# Reading a dehydratase surface through substitutions in a minibinder

The surface covered here is an exposed strand edge and a neighbouring hydrophobic helix on beta-hydroxyacyl-ACP dehydratase from Phycisphaerae. The binder is a 69-residue minibinder.

Target sequence: MSGGHNVPNTMIKTILEQDGDRIRATCDLSGDEDFLKDHFPTFPIMPGVMMLEVLVQAARHLLPDQDEAPWVLEGVKAMKYGQMVRPGETLEVEIIRGKTSEEGSVTFKGGGVLRRGAGIRGDGETVLSGRFTMRKRCDRSRG

Starting design: GGPWVRVDVNDDQALDVQALSPDRFRVRPRPDSNIVGVQTTLFGEAVFFEVIDRDGDLWIAMIPLERLQ

Here is the predicted structure of the unmutated complex.
């Protein structure tokens, strides 16, 4: 579950709704993803770090152009797990942009629910929920 | 090793984390925490912590590697 080649360039399949500070989007877990090969061979489930990557990618749609430096995850707080996402299922995320700090970090509330289809057991149950912050990556953040 | 750094899990719980090497970390729940288990994952430029508390709730926390020096 590590290495630069285990994170797809885009995990967002569909943007369901977007306005200036809110986005709802989906990520389908097909079962063919490289990160499922190690997580777990006999019981594939979406890793929590990949769920966070979906939140990050969705949140980037609410942020200014990233042509100079990408917006990256800075911190996570009170991010709680719920249901698992398995092959053939969809993670539907909702991200709400909050305040921007004086240093340029942006706070988000974010989470996601499991989608299986209307009337299917477990549909709409919470997969994760919490807060996170993002900032532009720059060399001076190291020092 | 490096300095001990606080990593928040939720409003009530936090971890103290120290880098021992680029890919090894010492992790200690802060005193009086409800944390009963922590699993550490190095992914990209950050360290992630999967946390289980006494109530059976599962949390995820993270800190960028640059904050651990």
């Amino acid at each position: 579950m590590s290495g630069g080649h285990n994170v797809p360039n885009t995990m967002i399949k569909t943007i369901l709704e977007q306005d200036g500070d809110r986005i709802r989007a989906t990520c389908d877990l097909s079962g063919d993803e490289d990160f499922l090969k190690d997580h777990f061979p006999t019981f594939p489930i979406m890793p929590g770090v990949m769920m966070l990557e979906v939140l990050v990618q969705a949140a980037r749609h609410l942020l200014p152009d990233q042509d100079e430096a990408p917006w990256v995850l800075e911190g996570v707080k009170a991010m709680k797990y719920g249901q698992m996402v398995r092959p053939g299922e969809t993670l539907e995320v909702e991200i709400i942009r909050g305040k921007t700090s004086e240093e340029g970090s942006v706070t988000f509330k974010g989470g996601g629910v499991l989608r299986r289809g209307a009337g299917i057991r477990g549909d709409g149950e919470t997969v994760l929920s919490g807060r996170f912050t993002m900032r532009k990556r720059c060399d001076r953040s190291r020092g | 090793g490096g300095p001990w750094v606080r990593v928040d899990v939720n409003d009530d719980q936090a971890l103290d984390v120290q880098a021992l090497s680029p890919d090894r970390f010492r992790v200690r729940p802060r005193p009086d925490s409800n944390i009963v288990g922590v699993q550490t994952t190095l992914f990209g430029e950050a360290v992630f912590f999967e946390v289980i508390d006494r109530d059976g709730d599962l949390w995820i926390a993270m800190i960028p590697l640059e904050r651990l020096q």

At the start, binder Val9, Leu58 and Ile60 form backbone hydrogen bonds with target Ala78, Tyr81 and Met79, respectively, while binder Phe43 and Phe48 rest against the helix around target Val49. Each variant is built on, and compared with, the working design, meaning the best so far. All structures and changes in binding are predictions, with nothing measured.

## Asp57→Ser/Ile60→Leu

Problem: Should we worry about Asp57→Ser/Ile60→Leu?

Solution: Yes, binding is predicted to worsen. Ser57 trades a salt bridge to target Lys80 for a hydrogen bond. Leu60, branched differently from isoleucine, keeps the backbone bond but loses target Gly48. Either change could be responsible.

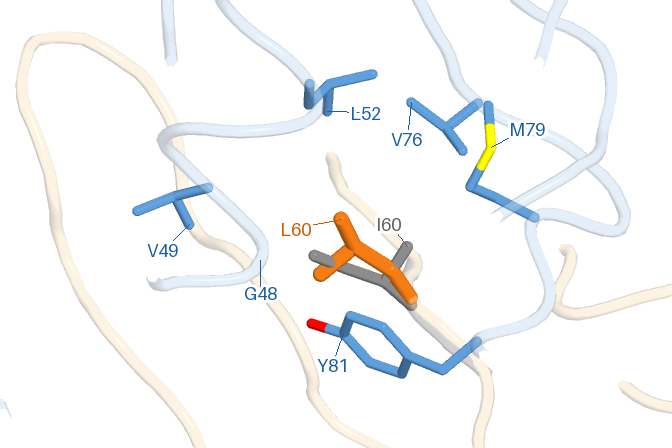
Ile60→Leu near target Gly48, Leu52 and Met79, with the old side chain gray, the new one orange and target residues blue. Throughout, dashed lines are the polar contacts of just the one model drawn; only those that persist from model to model count as bonds in the text.

## Pro64→Tyr

Problem: How does Pro64→Tyr alter recognition of the target?

Solution: Modelled recognition worsens sharply. Pro64, in the binder's sixth strand, only grazes target Glu74, whereas tyrosine packs against Leu73 and Glu74 and hydrogen-bonds to the Leu73 backbone. Added contacts don't explain a loss; perhaps proline's rigidity matters.

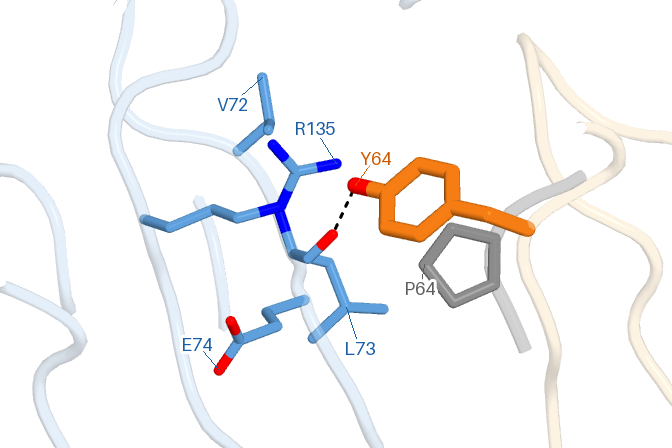
Pro64→Tyr beside target Leu73, Glu74 and Arg135.

## Asp57→Pro/Met62→Phe

Problem: Is Asp57→Pro/Met62→Phe a gain, a loss or a wash?

Solution: A large predicted loss. Pro57 still touches target Lys80 but forms no salt bridge. Phe62 covers the same target stretch as methionine, Leu73 through Val76. Proline may distort the binder's strand, or the stiff ring may fit poorly.

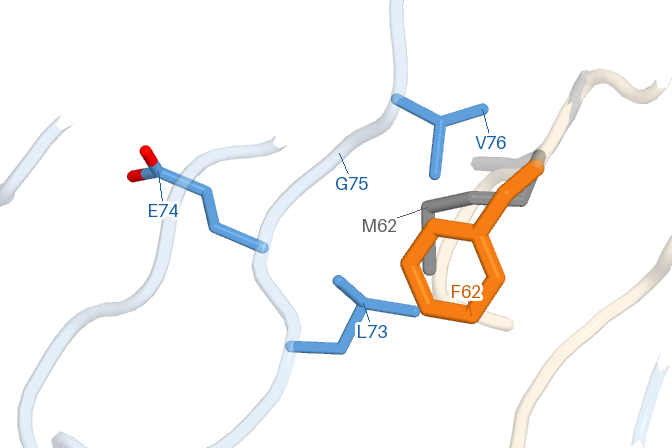
Met62→Phe against target Leu73 through Val76.

## Asp11→Glu/Glu66→His

Problem: Is Asp11→Glu/Glu66→His affinity-enhancing, affinity-reducing or neutral?

Solution: Neutral, by prediction. The original loop residues only brush target Lys77 and Ser141, respectively, and neither replacement makes a lasting contact. There seems little to lose, and the working design stays.

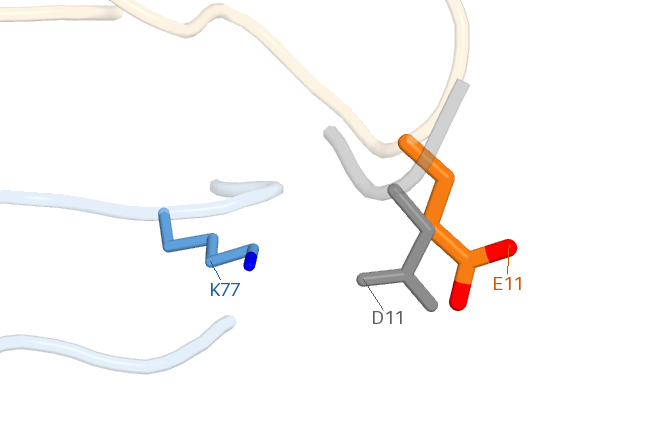
Asp11→Glu near target Lys77.

## Phe48→Met/Glu50→Phe

Problem: Is Phe48→Met/Glu50→Phe cause for concern?

Solution: Yes, predicted binding is far worse. In the working design's fifth strand, Phe48 covers target Val49, Leu52 and Leu73, while Glu50 hydrogen-bonds to target Tyr81. The variant gives up both that ring and that acceptor, and cannot be placed reliably on the target.

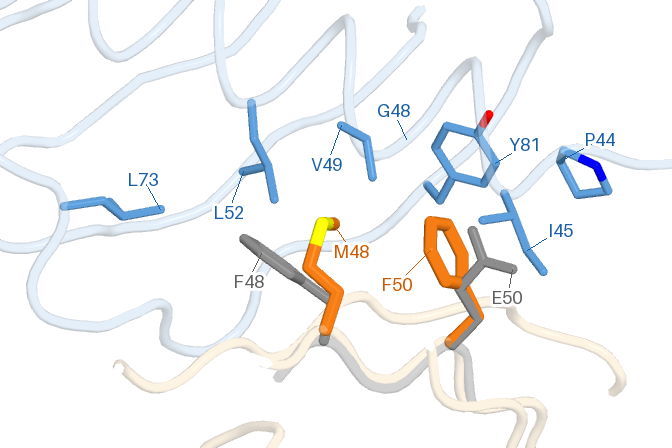
Phe48→Met/Glu50→Phe near target Val49, Leu52, Leu73 and Tyr81.

## Asp8→Asn/Ile60→Tyr

Problem: What does Asp8→Asn/Ile60→Tyr do to recognition?

Solution: Predicted recognition deteriorates greatly, and the binding pose becomes uncertain. Asp8 has only glancing contact with target Val76 and Lys77, but Ile60 nestles among target Gly48, Leu52, Met79 and Tyr81. Burying a hydroxyl there could be costly, though the pair leaves this unproven.

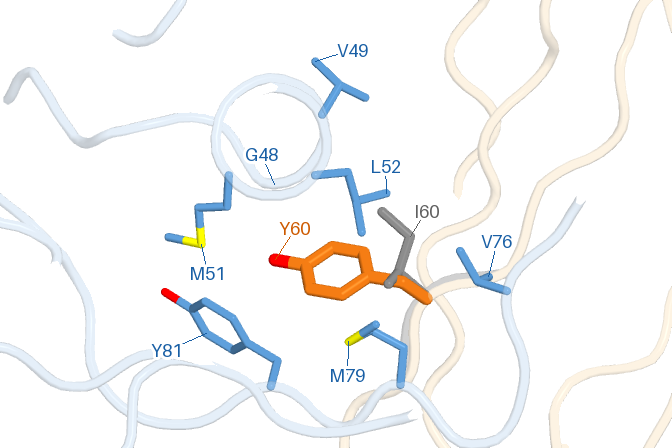
Ile60→Tyr among target Gly48, Leu52, Met79 and Tyr81.

## Gln13→Asn/Arg30→Ala

Problem: A quick check on Gln13→Asn/Arg30→Ala: gain, loss or wash?

Solution: A predicted gain, and both substitutions enter the working design. Neither position, one in the second strand and one in a loop, holds a contact with the target before or after. Binder Trp59 newly touches target Met79, so the effect may be indirect.

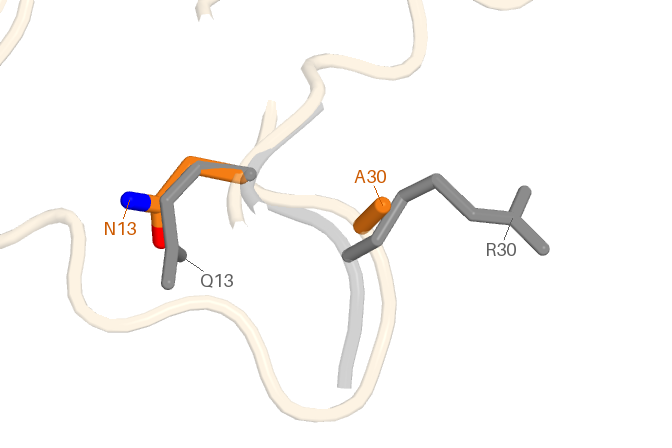
Gln13→Asn/Arg30→Ala, with no target residue close enough to draw.

## Val9→Thr/Ile60→Val

Problem: How should we classify Val9→Thr/Ile60→Val?

Solution: Strongly affinity-reducing in the model. Both backbone bonds survive, but the shorter Val60 no longer reaches target Gly48 or Leu52. Binder Glu50 also loses its bond to target Tyr81, and binder Trp59 its contact with Met79. An underfilled pocket is plausible, although polar Thr9 may contribute.

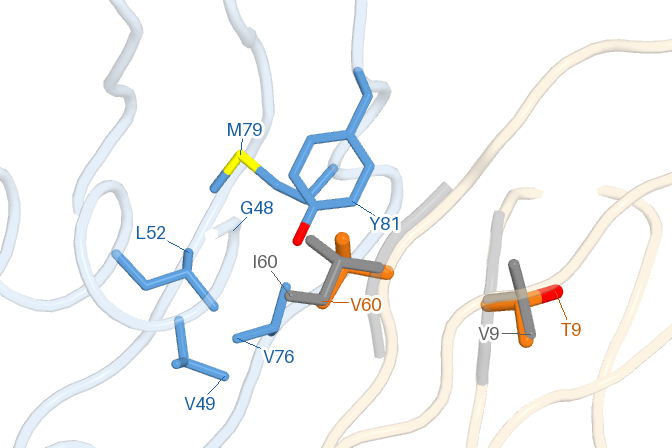
The Ile60→Val site in Val9→Thr/Ile60→Val, near target Gly48, Leu52 and Met79.

## Leu42→Ile

Problem: Need we worry about Leu42→Ile?

Solution: No, it seems to leave predicted binding alone. Neither isomer engages the target from this spot in the fourth strand. Binder Asp8 settles against target Lys77 without evident benefit, and Leu42 stays.

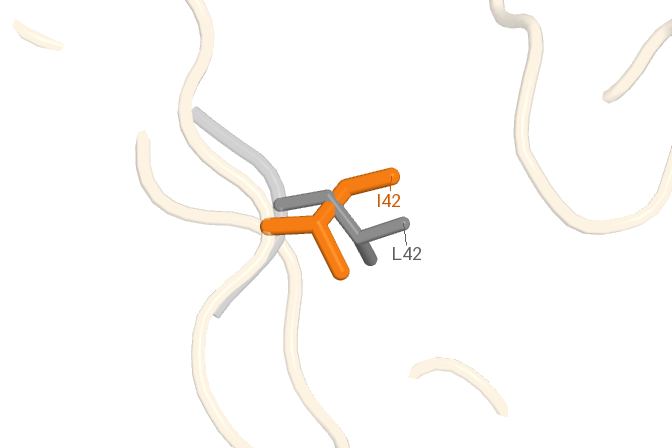
Leu42→Ile, with no target residue within drawing range.

## Glu66→Ile

Problem: How does Glu66→Ile change recognition?

Solution: Computed recognition worsens. In the current working design, this loop glutamate forms a salt bridge with target Arg135. Isoleucine leans on target Arg140 instead, probably a poor exchange for a charge pair.

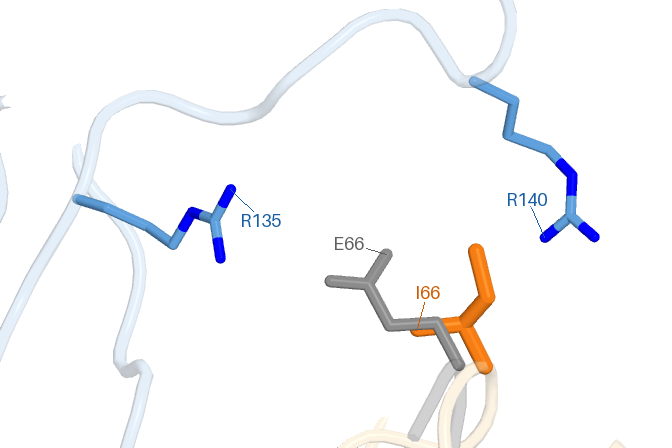
Glu66→Ile near target Arg135 and Arg140.

## Asp8→Tyr/Met62→Val

Problem: Gain, loss or wash for Asp8→Tyr/Met62→Val?

Solution: A heavy predicted loss, with no dependable pose. A bulky ring replaces an aspartate that skims target Val76 and Lys77, and a short branched side chain replaces the methionine lying along target Leu73 through Val76. Crowding at one site or lost reach at the other could explain it.

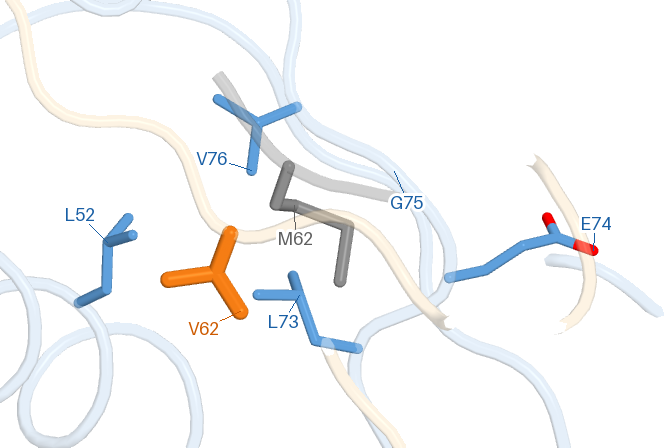
Met62→Val near target Leu73 through Val76, with the variant laid onto the earlier design's pose.

## Leu58→Lys/Glu66→Asp

Problem: Where does Leu58→Lys/Glu66→Asp fall on affinity?

Solution: It is predicted to be affinity-enhancing, and both substitutions carry forward. Lys58 keeps leucine's backbone bond and packing with target Tyr81, as its long aliphatic stem allows. Asp66 preserves the salt bridge to target Arg135, and binder Asp8 now packs against target Lys77. These similar contacts don't reveal which substitution helps.

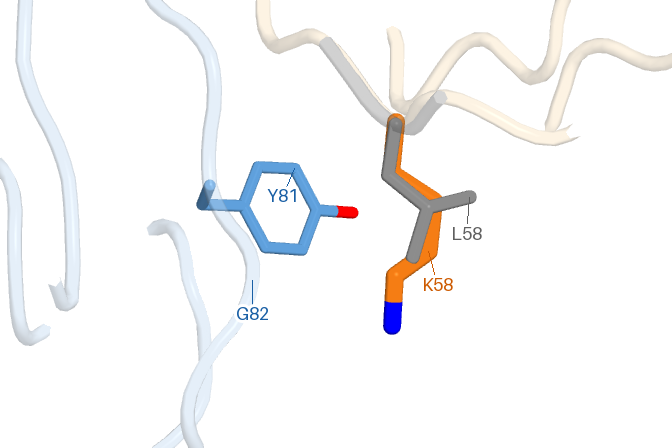
Leu58→Lys beside target Tyr81 and Gly82.

## Glu50→Asp

Problem: Should Glu50→Asp make us nervous?

Solution: No, it is expected to enhance binding, and it joins the working design. Asp50 retains the hydrogen bond to target Tyr81 and also packs against it. The shorter, less flexible acid may fit this tyrosine more snugly.

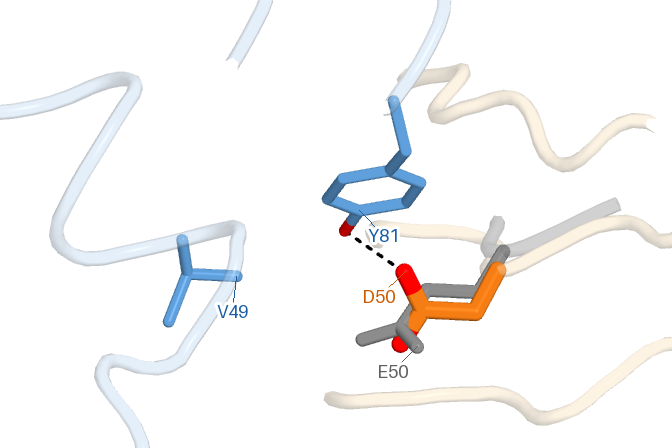
Glu50→Asp near target Val49 and Tyr81.

## Asp8→Glu

Problem: How does recognition respond to Asp8→Glu?

Solution: Predicted recognition is essentially unchanged, so Asp8 stays. By now this first-strand aspartate has a salt bridge to target Lys77, whereas Glu8 merely grazes target Val76. Binder Asp11 takes over the bridge, which may compensate.

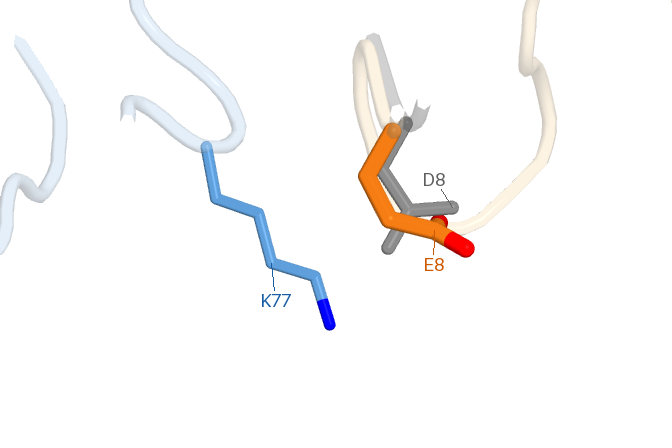
Asp8→Glu near target Lys77.

## Trp59→Tyr

Problem: Does Trp59→Tyr come out as a gain, a loss or a wash?

Solution: A predicted wash, and Trp59 remains. Both rings lie across target Ala78, Met79 and Lys80, and binder Pro64 picks up a contact with target Arg135. The smaller aromatic appears sufficient for this stretch.

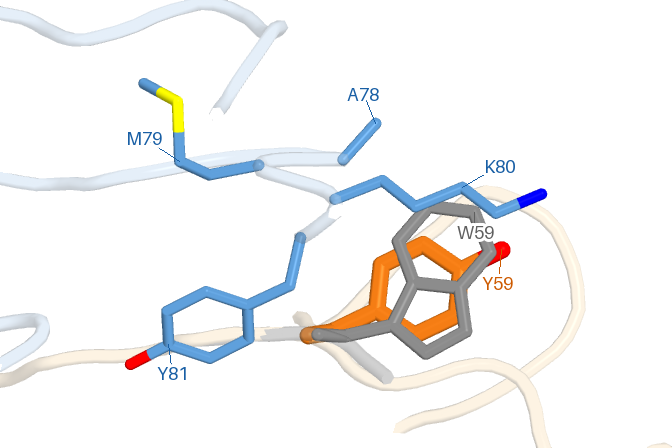
Trp59→Tyr over target Ala78, Met79 and Lys80.

## Leu42→Ile/Lys58→Leu

Problem: Which affinity class fits Leu42→Ile/Lys58→Leu?

Solution: Neutral in the model, so neither is adopted. Ile42 again stays clear of the target, and Leu58 matches lysine's backbone bond and packing with target Tyr81. A positive charge at position 58 therefore looks dispensable.

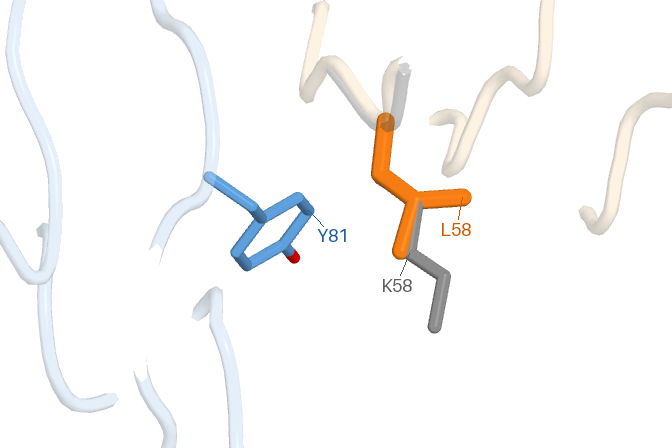
Lys58→Leu beside target Tyr81.

## Asp8→Asn/Met62→Ile

Problem: Is there reason to worry about Asp8→Asn/Met62→Ile?

Solution: Yes, predicted binding weakens. Uncharged Asn8 gives up the salt bridge to target Lys77, and Ile62 keeps target Leu73, Gly75 and Val76 but misses Glu74. Every replacement of Met62 accompanies a loss, suggesting that its flexible chain suits this strand, though it is never changed alone.

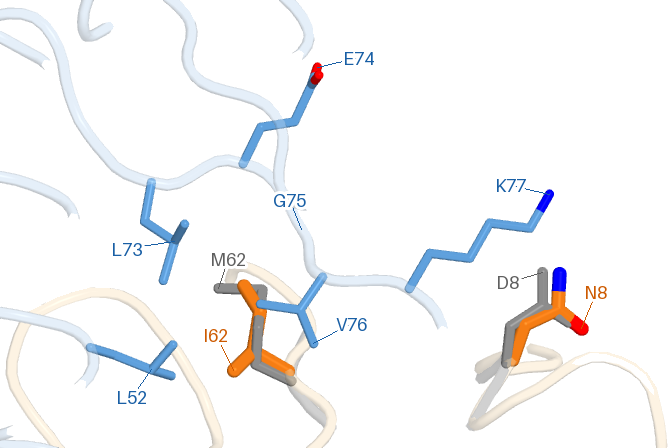
Asp8→Asn/Met62→Ile along target Leu73 through Lys77.

## Ile60→Phe

Problem: How does Ile60→Phe affect recognition?

Solution: Modelled recognition holds about level, and Ile60 stays. Phenylalanine keeps isoleucine's contacts and extends to target Met51 and Leu128. Binder Pro64 and Arg67 gain packing contacts, while Asp50 stops packing against target Tyr81. The pocket apparently accepts a ring, so size alone is unlikely to explain the earlier Tyr60 variant.

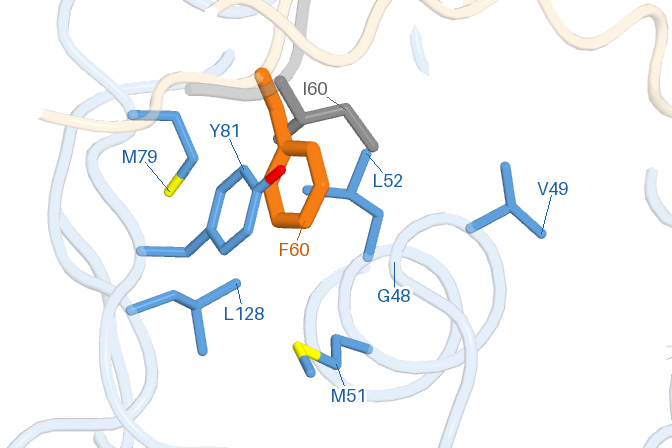
Ile60→Phe among target Met51, Leu52, Met79, Tyr81 and Leu128.

## Asp57→Asn/Asp66→Glu

Problem: Gain, loss or wash with Asp57→Asn/Asp66→Glu?

Solution: A wash, as computed, and the working design stands. Asn57 replaces the salt bridge to target Lys80 with a hydrogen bond while still packing there, and Glu66 keeps the bridge to target Arg135. Neither the charge at 57 nor the shorter acid at 66 looks essential.

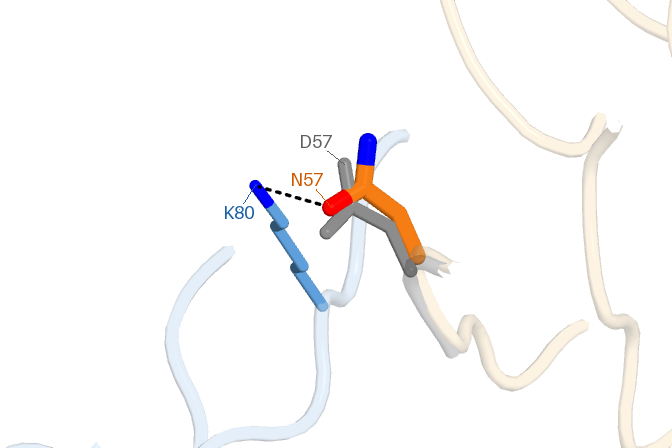
Asp57→Asn beside target Lys80.

## What this target wants from a binder

The best design overall carries Gln13→Asn/Arg30→Ala/Glu50→Asp/Leu58→Lys/Glu66→Asp. It is predicted to bind far better than the start, with a confidently modelled interface.

Final design: GGPWVRVDVNDDNALDVQALSPDRFRVRPAPDSNIVGVQTTLFGEAVFFDVIDRDGDKWIAMIPLDRLQ

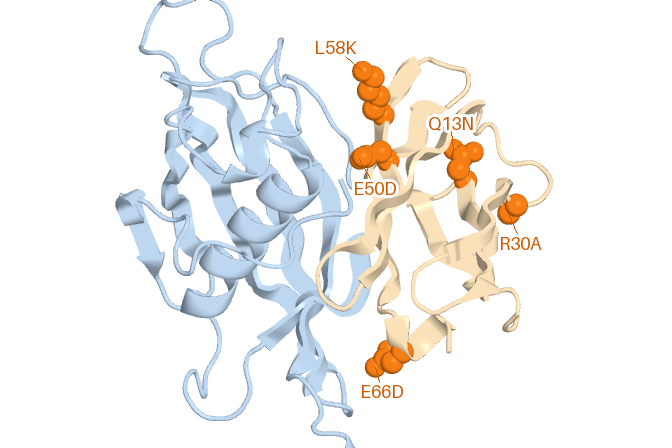
The final complex, with the target pale blue, the binder pale orange and side chains that differ from the start as orange spheres.

The predictions favor backbone pairing from binder positions 9, 58 and 60 to target Ala78, Tyr81 and Met79, supported by hydrophobic packing. Position 60 suits isoleucine or phenylalanine, both of which reach target Gly48 and Leu52. Phe43 and Phe48 cover the target helix, Met62 follows the target strand, and either tryptophan or tyrosine serves at 59.

Around that core, they favor aspartate at binder position 50 for target Tyr81 and an acid at 66 for target Arg135. Aspartate or asparagine at 57 suits target Lys80, and an acid at 8 or 11 can pair with target Lys77.

The clearest things to avoid are tyrosine in place of Pro64 and isoleucine at 66, each predicted to hurt alone. Leucine, valine or tyrosine at 60, proline at 57, and replacing Met62 or the Phe48/Glu50 pair deserve caution too, though that evidence comes from paired substitutions. On this surface, extra contacts do not guarantee better predicted binding.